The target was a Bet v I/Major latex protein domain-containing protein from Sordariomycetes.

Target sequence: MARTLVHKEVQSLHHQVQKVWSIISKFEAVHTWAPSVSKCIVEGEGVGAVRTVTESGITFQERLQVLEPESHTIGYRILDPTPFPMTGFHGTIHLEQNGVDETIVTWTADAESIDQQGLAIISPVMSEFIKKSISGLEETLSKS

Starting nanobody, numbered sequentially along the chain: EVQLVESGGGLVQAGGSLRLSCVASGITFLSPAMAWYRQPPGNERDWVATIYREDLFYADSVKGRFTVSRDNAKNTLYLQMNSLEPEDTATYYCWDGEDRIWGQGTLVTVSS

Predicted structure:
Amino acid sequence: MARTLVHKEVQSLHHQVQKVWSIISKFEAVHTWAPSVSKCIVEGEGVGAVRTVTESGITFQERLQVLEPESHTIGYRILDPTPFPMTGFHGTIHLEQNGVDETIVTWTADAESIDQQGLAIISPVMSEFIKKSISGLEETLSKS
Amino acid sequence: EVQLVESGGGLVQAGGSLRLSCVASGITFLSPAMAWYRQPPGNERDWVATIYREDLFYADSVKGRFTVSRDNAKNTLYLQMNSLEPEDTATYYCWDGEDRIWGQGTLVTVSS
């Protein structure tokens, strides 16, 4: 089944890929760099771990699905129930080195099922969250 | 501790109306995302409607007939159900999207 794209963000960070990866690969620590995440509690380690994250007053459970250090890719699935008319929501962050001190971040959000009403409401929410989170990531990298 | 208590369920004839209430206690105000679900007899729990801040969205099966709303001063979520059909028969549950908790449910029975 083809998945429905919710939002795709591509941005450049002025840091080497290994520095960026050292932050985002820590599944349990998303609240330390994503400013709209106020709480994160994780159970388990590695693929299959579940984090309970509170983002802008909504709490999601997310399972780590992909953790590939060689391709600098981390992927997570939002578990049901959610307060939105969607199923099978996935987020994937992929990093590529671009030049000496630049990383291209591609953050993709997609779903197995989401109707037109849900997409119209959720796409802008995800866009804002992802953009703020990438900005928070840049800020966190600058402090280290 | 946050608790959700639904009320307003009952027996109603097809074509009738009911208003369900969900009162939240143990919090200062309702979470930004509150939802209604329902579980028909012998079936899984299905999503019905959500109020997310100022946005409202509904399952196709209830659109135009049901309205979700909230009164933050009373910490109460509402579901106005009009033009009820026998297929709307279910236990209706309130869900808090921040604390990830359910109410106990209120039974709605729609007779033909």

All structures and binding effects described here were predicted by computation, and none was measured experimentally.

The first step, W95V, shortened the binder's Trp95, a CDR3 residue that lay against the target loop of Pro81, Thr82 and Pro83. There was reason to expect weaker binding, and the parent sequence was kept. Valine only grazed target Thr82 and Pro83, and neighbouring contacts rearranged. A broad indole probably covered this proline-rich surface as a small branched group could not.

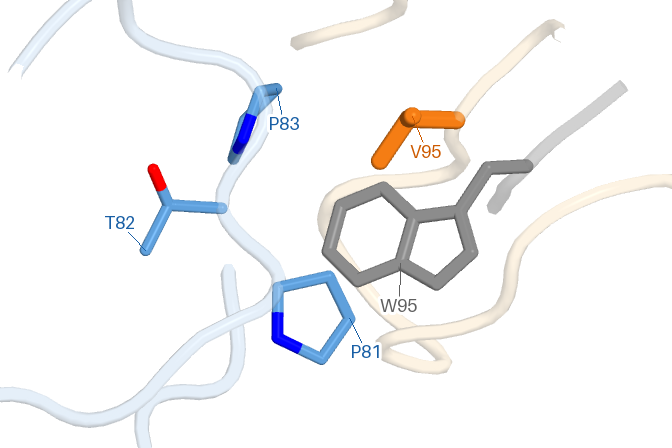
W95V beside target Pro81, Thr82 and Pro83, with the old side chain gray, the new one orange and target residues blue. Only one of the repeated predictions is pictured each time, with dashes for its possible hydrogen bonds; the text follows the consensus of the predictions, so the two can differ.

P32I replaced the CDR1 proline that rested on target Gly57. In short, binding was likely unchanged, and proline stayed. Isoleucine reached target Ile58 as well as Gly57, but the added hydrophobic contact brought no evident benefit.

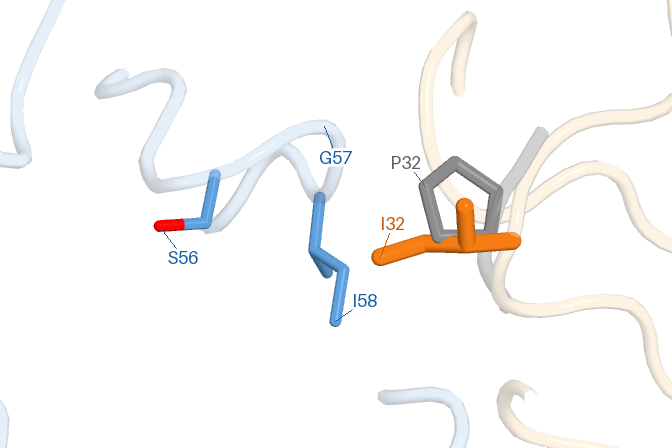
P32I beside target Ser56, Gly57 and Ile58.

G97A added a methyl group to the binder's Gly97, whose backbone was hydrogen-bonded to that of target Thr59. If made, this mutation would probably improve binding, and it entered the parent sequence. Alanine kept the bond and also met target Pro83. The methyl presumably filled a small gap, and may have steadied CDR3 against the target strand.

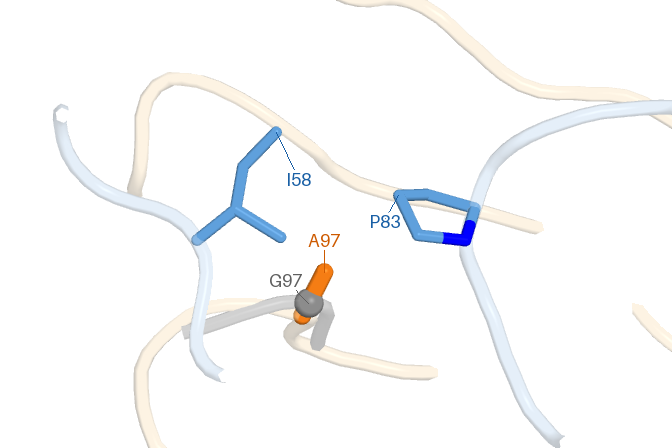
G97A beside target Ile58 and Pro83.

T50D altered a CDR2 threonine that touched target Pro83 and hydrogen-bonded to its backbone. Compared with the parent sequence, it produced much looser predicted binding and was discarded. No reliable bound arrangement emerged. A charged aspartate probably could not donate the bond to the proline's carbonyl, and would be costly to bury against this nonpolar loop.

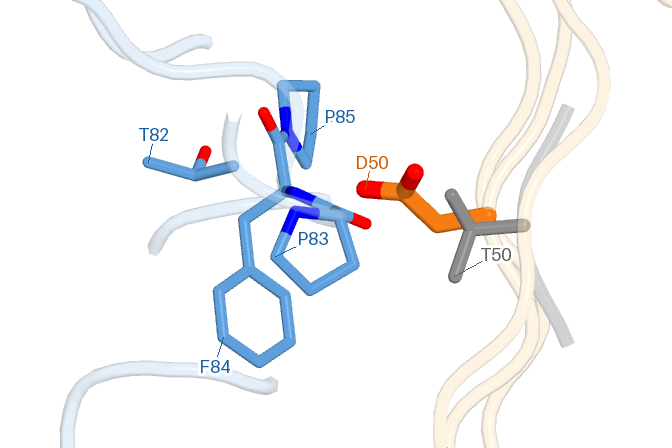
T50D, laid onto the earlier design's pose, beside target Thr82, Pro83, Phe84 and Pro85.

The next step, E98F, concerned a CDR3 glutamate that lay against target Gly57 and bonded through its backbone to target Thr59. This mutation tended to worsen modelled binding greatly, so glutamate remained. The variant could not be placed with confidence, and a bulky nonpolar ring may simply have been unsuited to this edge of the site.

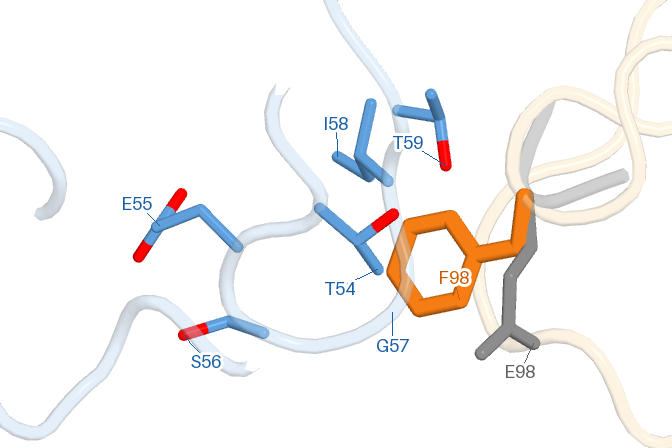
E98F, laid onto the earlier design's pose, beside the target stretch from Thr54 to Thr59.

A97L enlarged the binder's new alanine, which touched target Pro83 and paired with the backbone of target Thr59. There was reason to expect far weaker binding, and alanine was retained. With no dependable complex to inspect, crowding was the likeliest explanation: the space seemed to admit a methyl group but not a leucine.

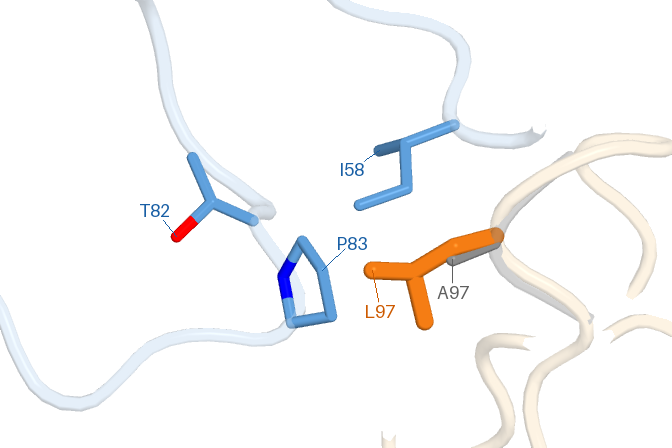
A97L, laid onto the earlier design's pose, beside target Ile58, Thr82 and Pro83.

P32S put a small polar residue in place of the binder's proline next to target Gly57. The short answer was likely no change in binding, and the parent sequence stood. Serine merely brushed target Ser56 and Gly57. The binder's Tyr52 gained a hydrogen bond to the target Ser56 backbone, while its Ala33 and Phe57 lost contact with target Pro83 and Pro85 respectively, so gains and losses may have cancelled.

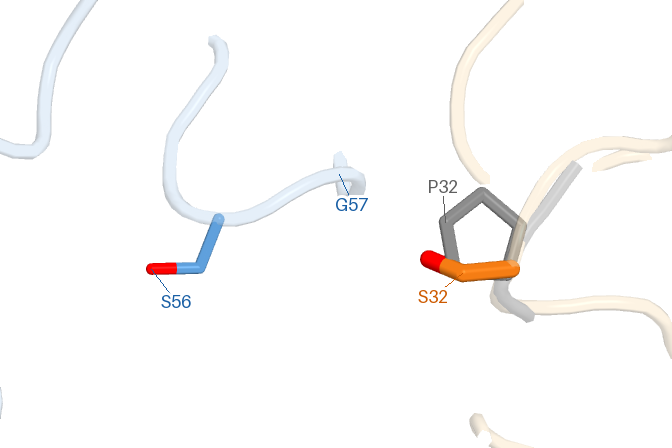
P32S beside target Ser56 and Gly57.

R100S truncated a CDR3 arginine that hydrogen-bonded to the backbone of target Thr59 and lay along Thr59 and Gln61. If made, it would probably compromise binding severely, and it was not adopted. The complex became uncertain, plausibly because serine was too short to supply either the bond or the packing.

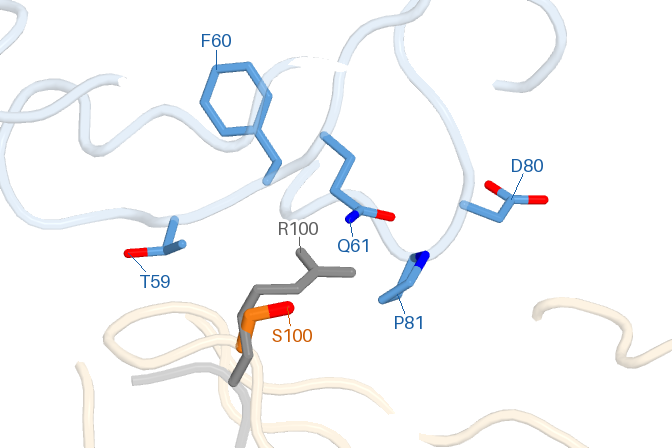
R100S beside target Thr59, Phe60, Gln61, Asp80 and Pro81.

R100K exchanged the same arginine, with its contacts to target Thr59 and Gln61, for another long cation. Against the parent sequence, it gave much looser predicted binding, and arginine stayed. Again no trustworthy placement was found. Positive charge was apparently insufficient, which pointed to arginine's flat guanidinium group and its several hydrogen-bond donors.

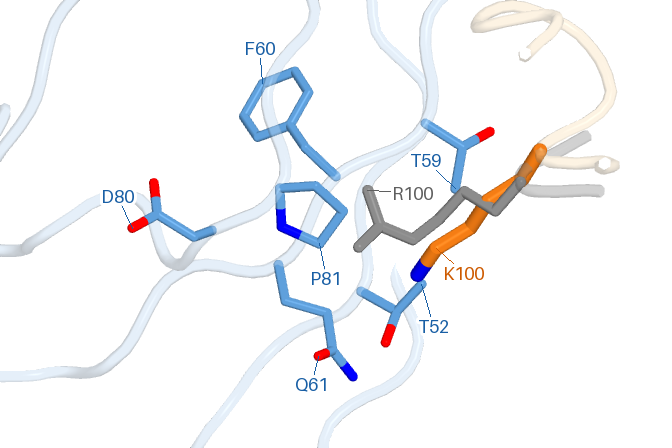
R100K beside target Thr52, Thr59, Phe60, Gln61, Asp80 and Pro81.

E98L substituted an aliphatic side chain for the binder's glutamate alongside target Gly57 and Thr59. It tended to worsen computed binding sharply and was set aside. Yet leucine preserved both interactions, and the binder's Leu56 gained a backbone hydrogen bond to target Gln117, so the contacts did not explain the result. Together with E98F, it suggested a preference for polarity or negative charge here.

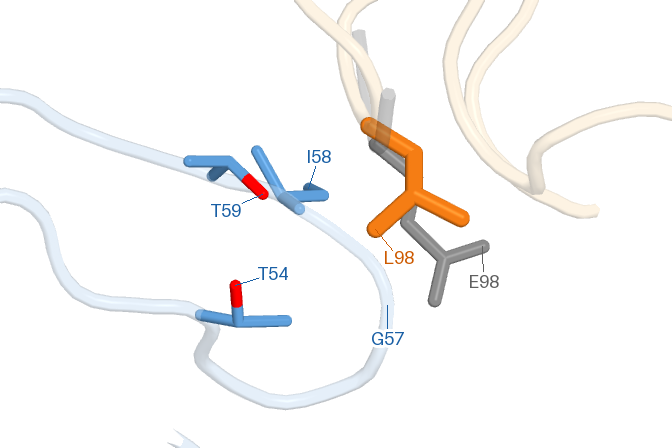
E98L beside target Thr54, Gly57, Ile58 and Thr59.

P32V returned to the CDR1 proline resting on target Gly57. There was reason to expect stronger binding, and valine joined Ala97 in the parent sequence. Its contact was still with target Gly57 alone, leaving the gain without a clear structural cause. A compact nonpolar group may have fitted this turn more closely than the longer isoleucine or the polar serine.

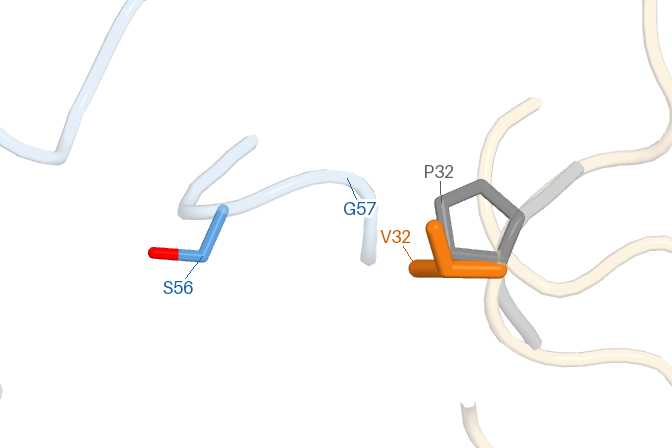
P32V beside target Ser56 and Gly57.

Y58K changed a CDR2 tyrosine that only skimmed target Gln117. In brief, binding was likely unaffected, and tyrosine was kept. Lysine made no lasting contact with the target, consistent with a side chain that contributed little to the interface.

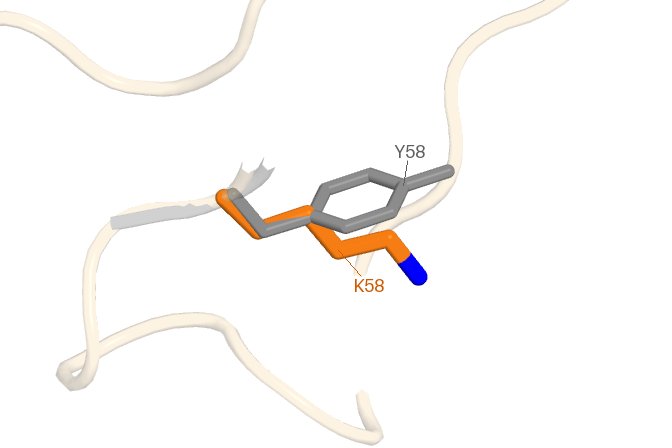
Y58K, with no target residue close enough to be drawn.

Y52V removed the ring of a CDR2 tyrosine that nestled against target Ile58, Phe84 and Val125. If made, this mutation would probably impair binding heavily, so it was dropped. No convincing complex was obtained. Valine was presumably too short to span a hydrophobic patch formed by a strand, a loop and a helix.

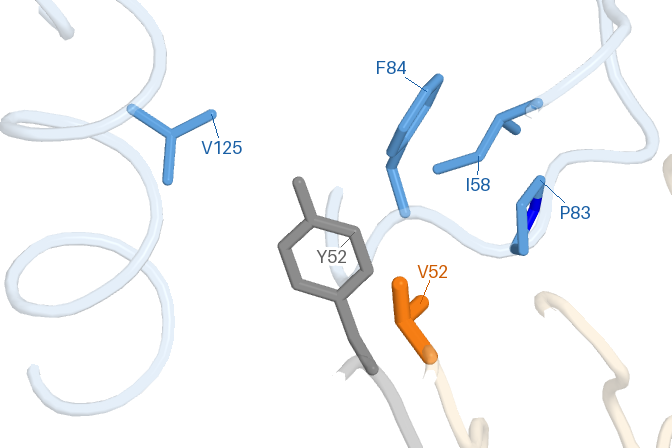
Y52V beside target Ile58, Pro83, Phe84 and Val125.

V32F introduced an aromatic ring where the binder's valine met target Gly57. Relative to the parent sequence, it produced looser predicted binding, and valine remained. Phenylalanine left target Gly57 and scarcely reached Ser56, while the binder's Tyr52 traded its contact with target Phe84 for a hydrogen bond to the Ser56 backbone. The ring was probably too large to sit against the turn.

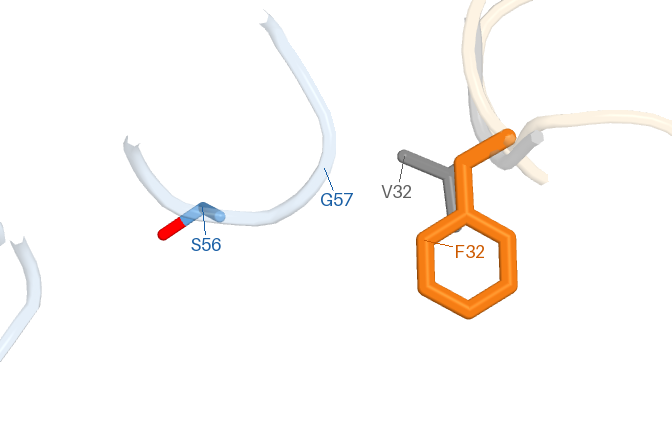
V32F beside target Ser56 and Gly57.

R100K was then tried in the Val32 background, where the binder's arginine bonded to the backbones of target Thr59 and Pro81 and lay along Thr59 and Gln61. The mutation tended to weaken modelled binding drastically and was rejected. Its position on the target was again unresolved, supporting the inference that lysine could not bridge strand and loop as arginine did.

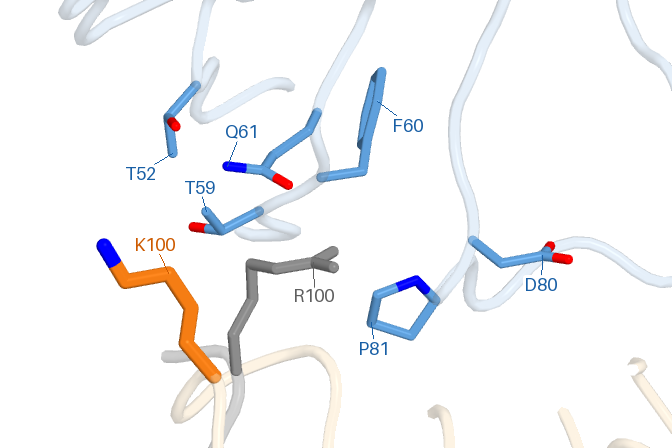
R100K beside target Thr52, Thr59, Phe60, Gln61, Asp80 and Pro81.

F57L reduced a CDR2 phenylalanine that touched target Phe84 and Pro85 in the loop and Gln117 and Ile121 in the helix. There was reason to expect stronger binding, and leucine was carried into the parent sequence. It kept only the helix contacts, but the binder's Tyr52 now reached target Ile121 and its Tyr58 backbone bonded to target Gln117. The smaller side chain may have let CDR2 settle closer to the helix.

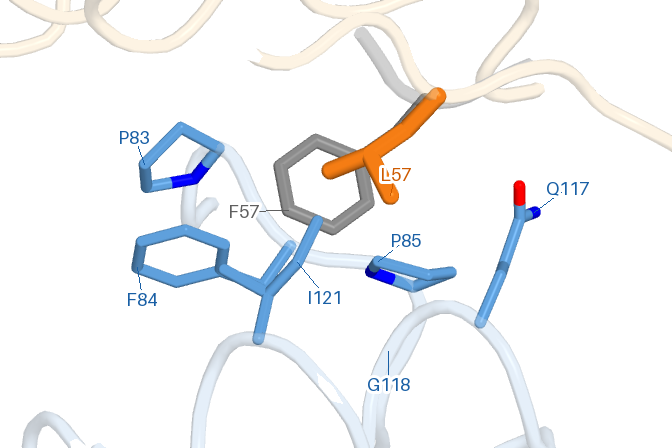
F57L beside target Pro83, Phe84, Pro85, Gln117, Gly118 and Ile121.

Y52I placed a branched aliphatic residue where the binder's tyrosine now contacted target Ile58, Phe84 and Ile121. The short verdict was likely worse binding, and tyrosine was retained. Isoleucine touched only target Phe84, and the binder's Asp55 lost its contact with target Ile121. As with valine, hydrophobicity apparently could not replace the reach of the ring.

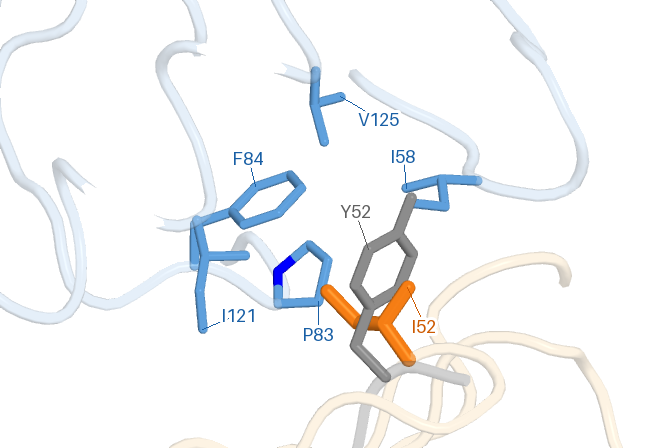
Y52I beside target Ile58, Pro83, Phe84, Ile121 and Val125.

The best design thus combined P32V, F57L and G97A. It was predicted to bind far better than the starting nanobody, with a confidently modelled interface.

Final sequence: EVQLVESGGGLVQAGGSLRLSCVASGITFLSVAMAWYRQPPGNERDWVATIYREDLLYADSVKGRFTVSRDNAKNTLYLQMNSLEPEDTATYYCWDAEDRIWGQGTLVTVSS

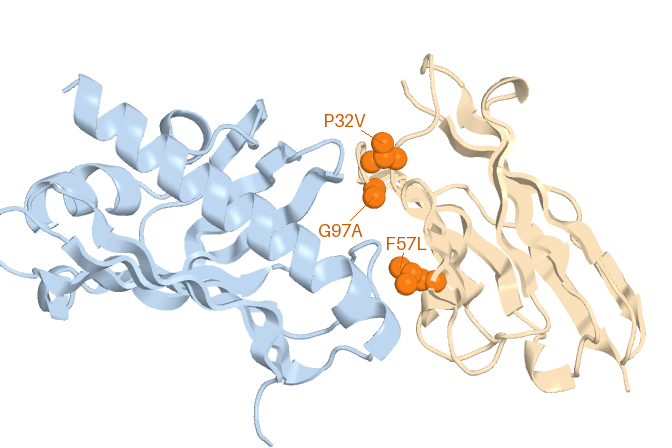
The final complex, with the target pale blue, the binder pale orange and side chains that differ from the start as orange spheres.

For this target, the predictions favored a binder that covered the Pro81 to Pro85 loop, paired with the strand at Thr59 and reached the helix at Gln117 and Ile121. On the binder, the interface depended on large aromatics at Trp95 and Tyr52, an uncharged hydrogen-bond donor at Thr50 and the guanidinium of Arg100. Glutamate was preferred at position 98, for less certain reasons. The predicted gains came from modest nonpolar side chains: valine at 32, leucine at 57 and alanine at 97. The changes to avoid were shrinking either aromatic, placing an acid at 50, adding bulk at 97 or a large ring at 32, making 98 hydrophobic, and replacing Arg100, even with lysine.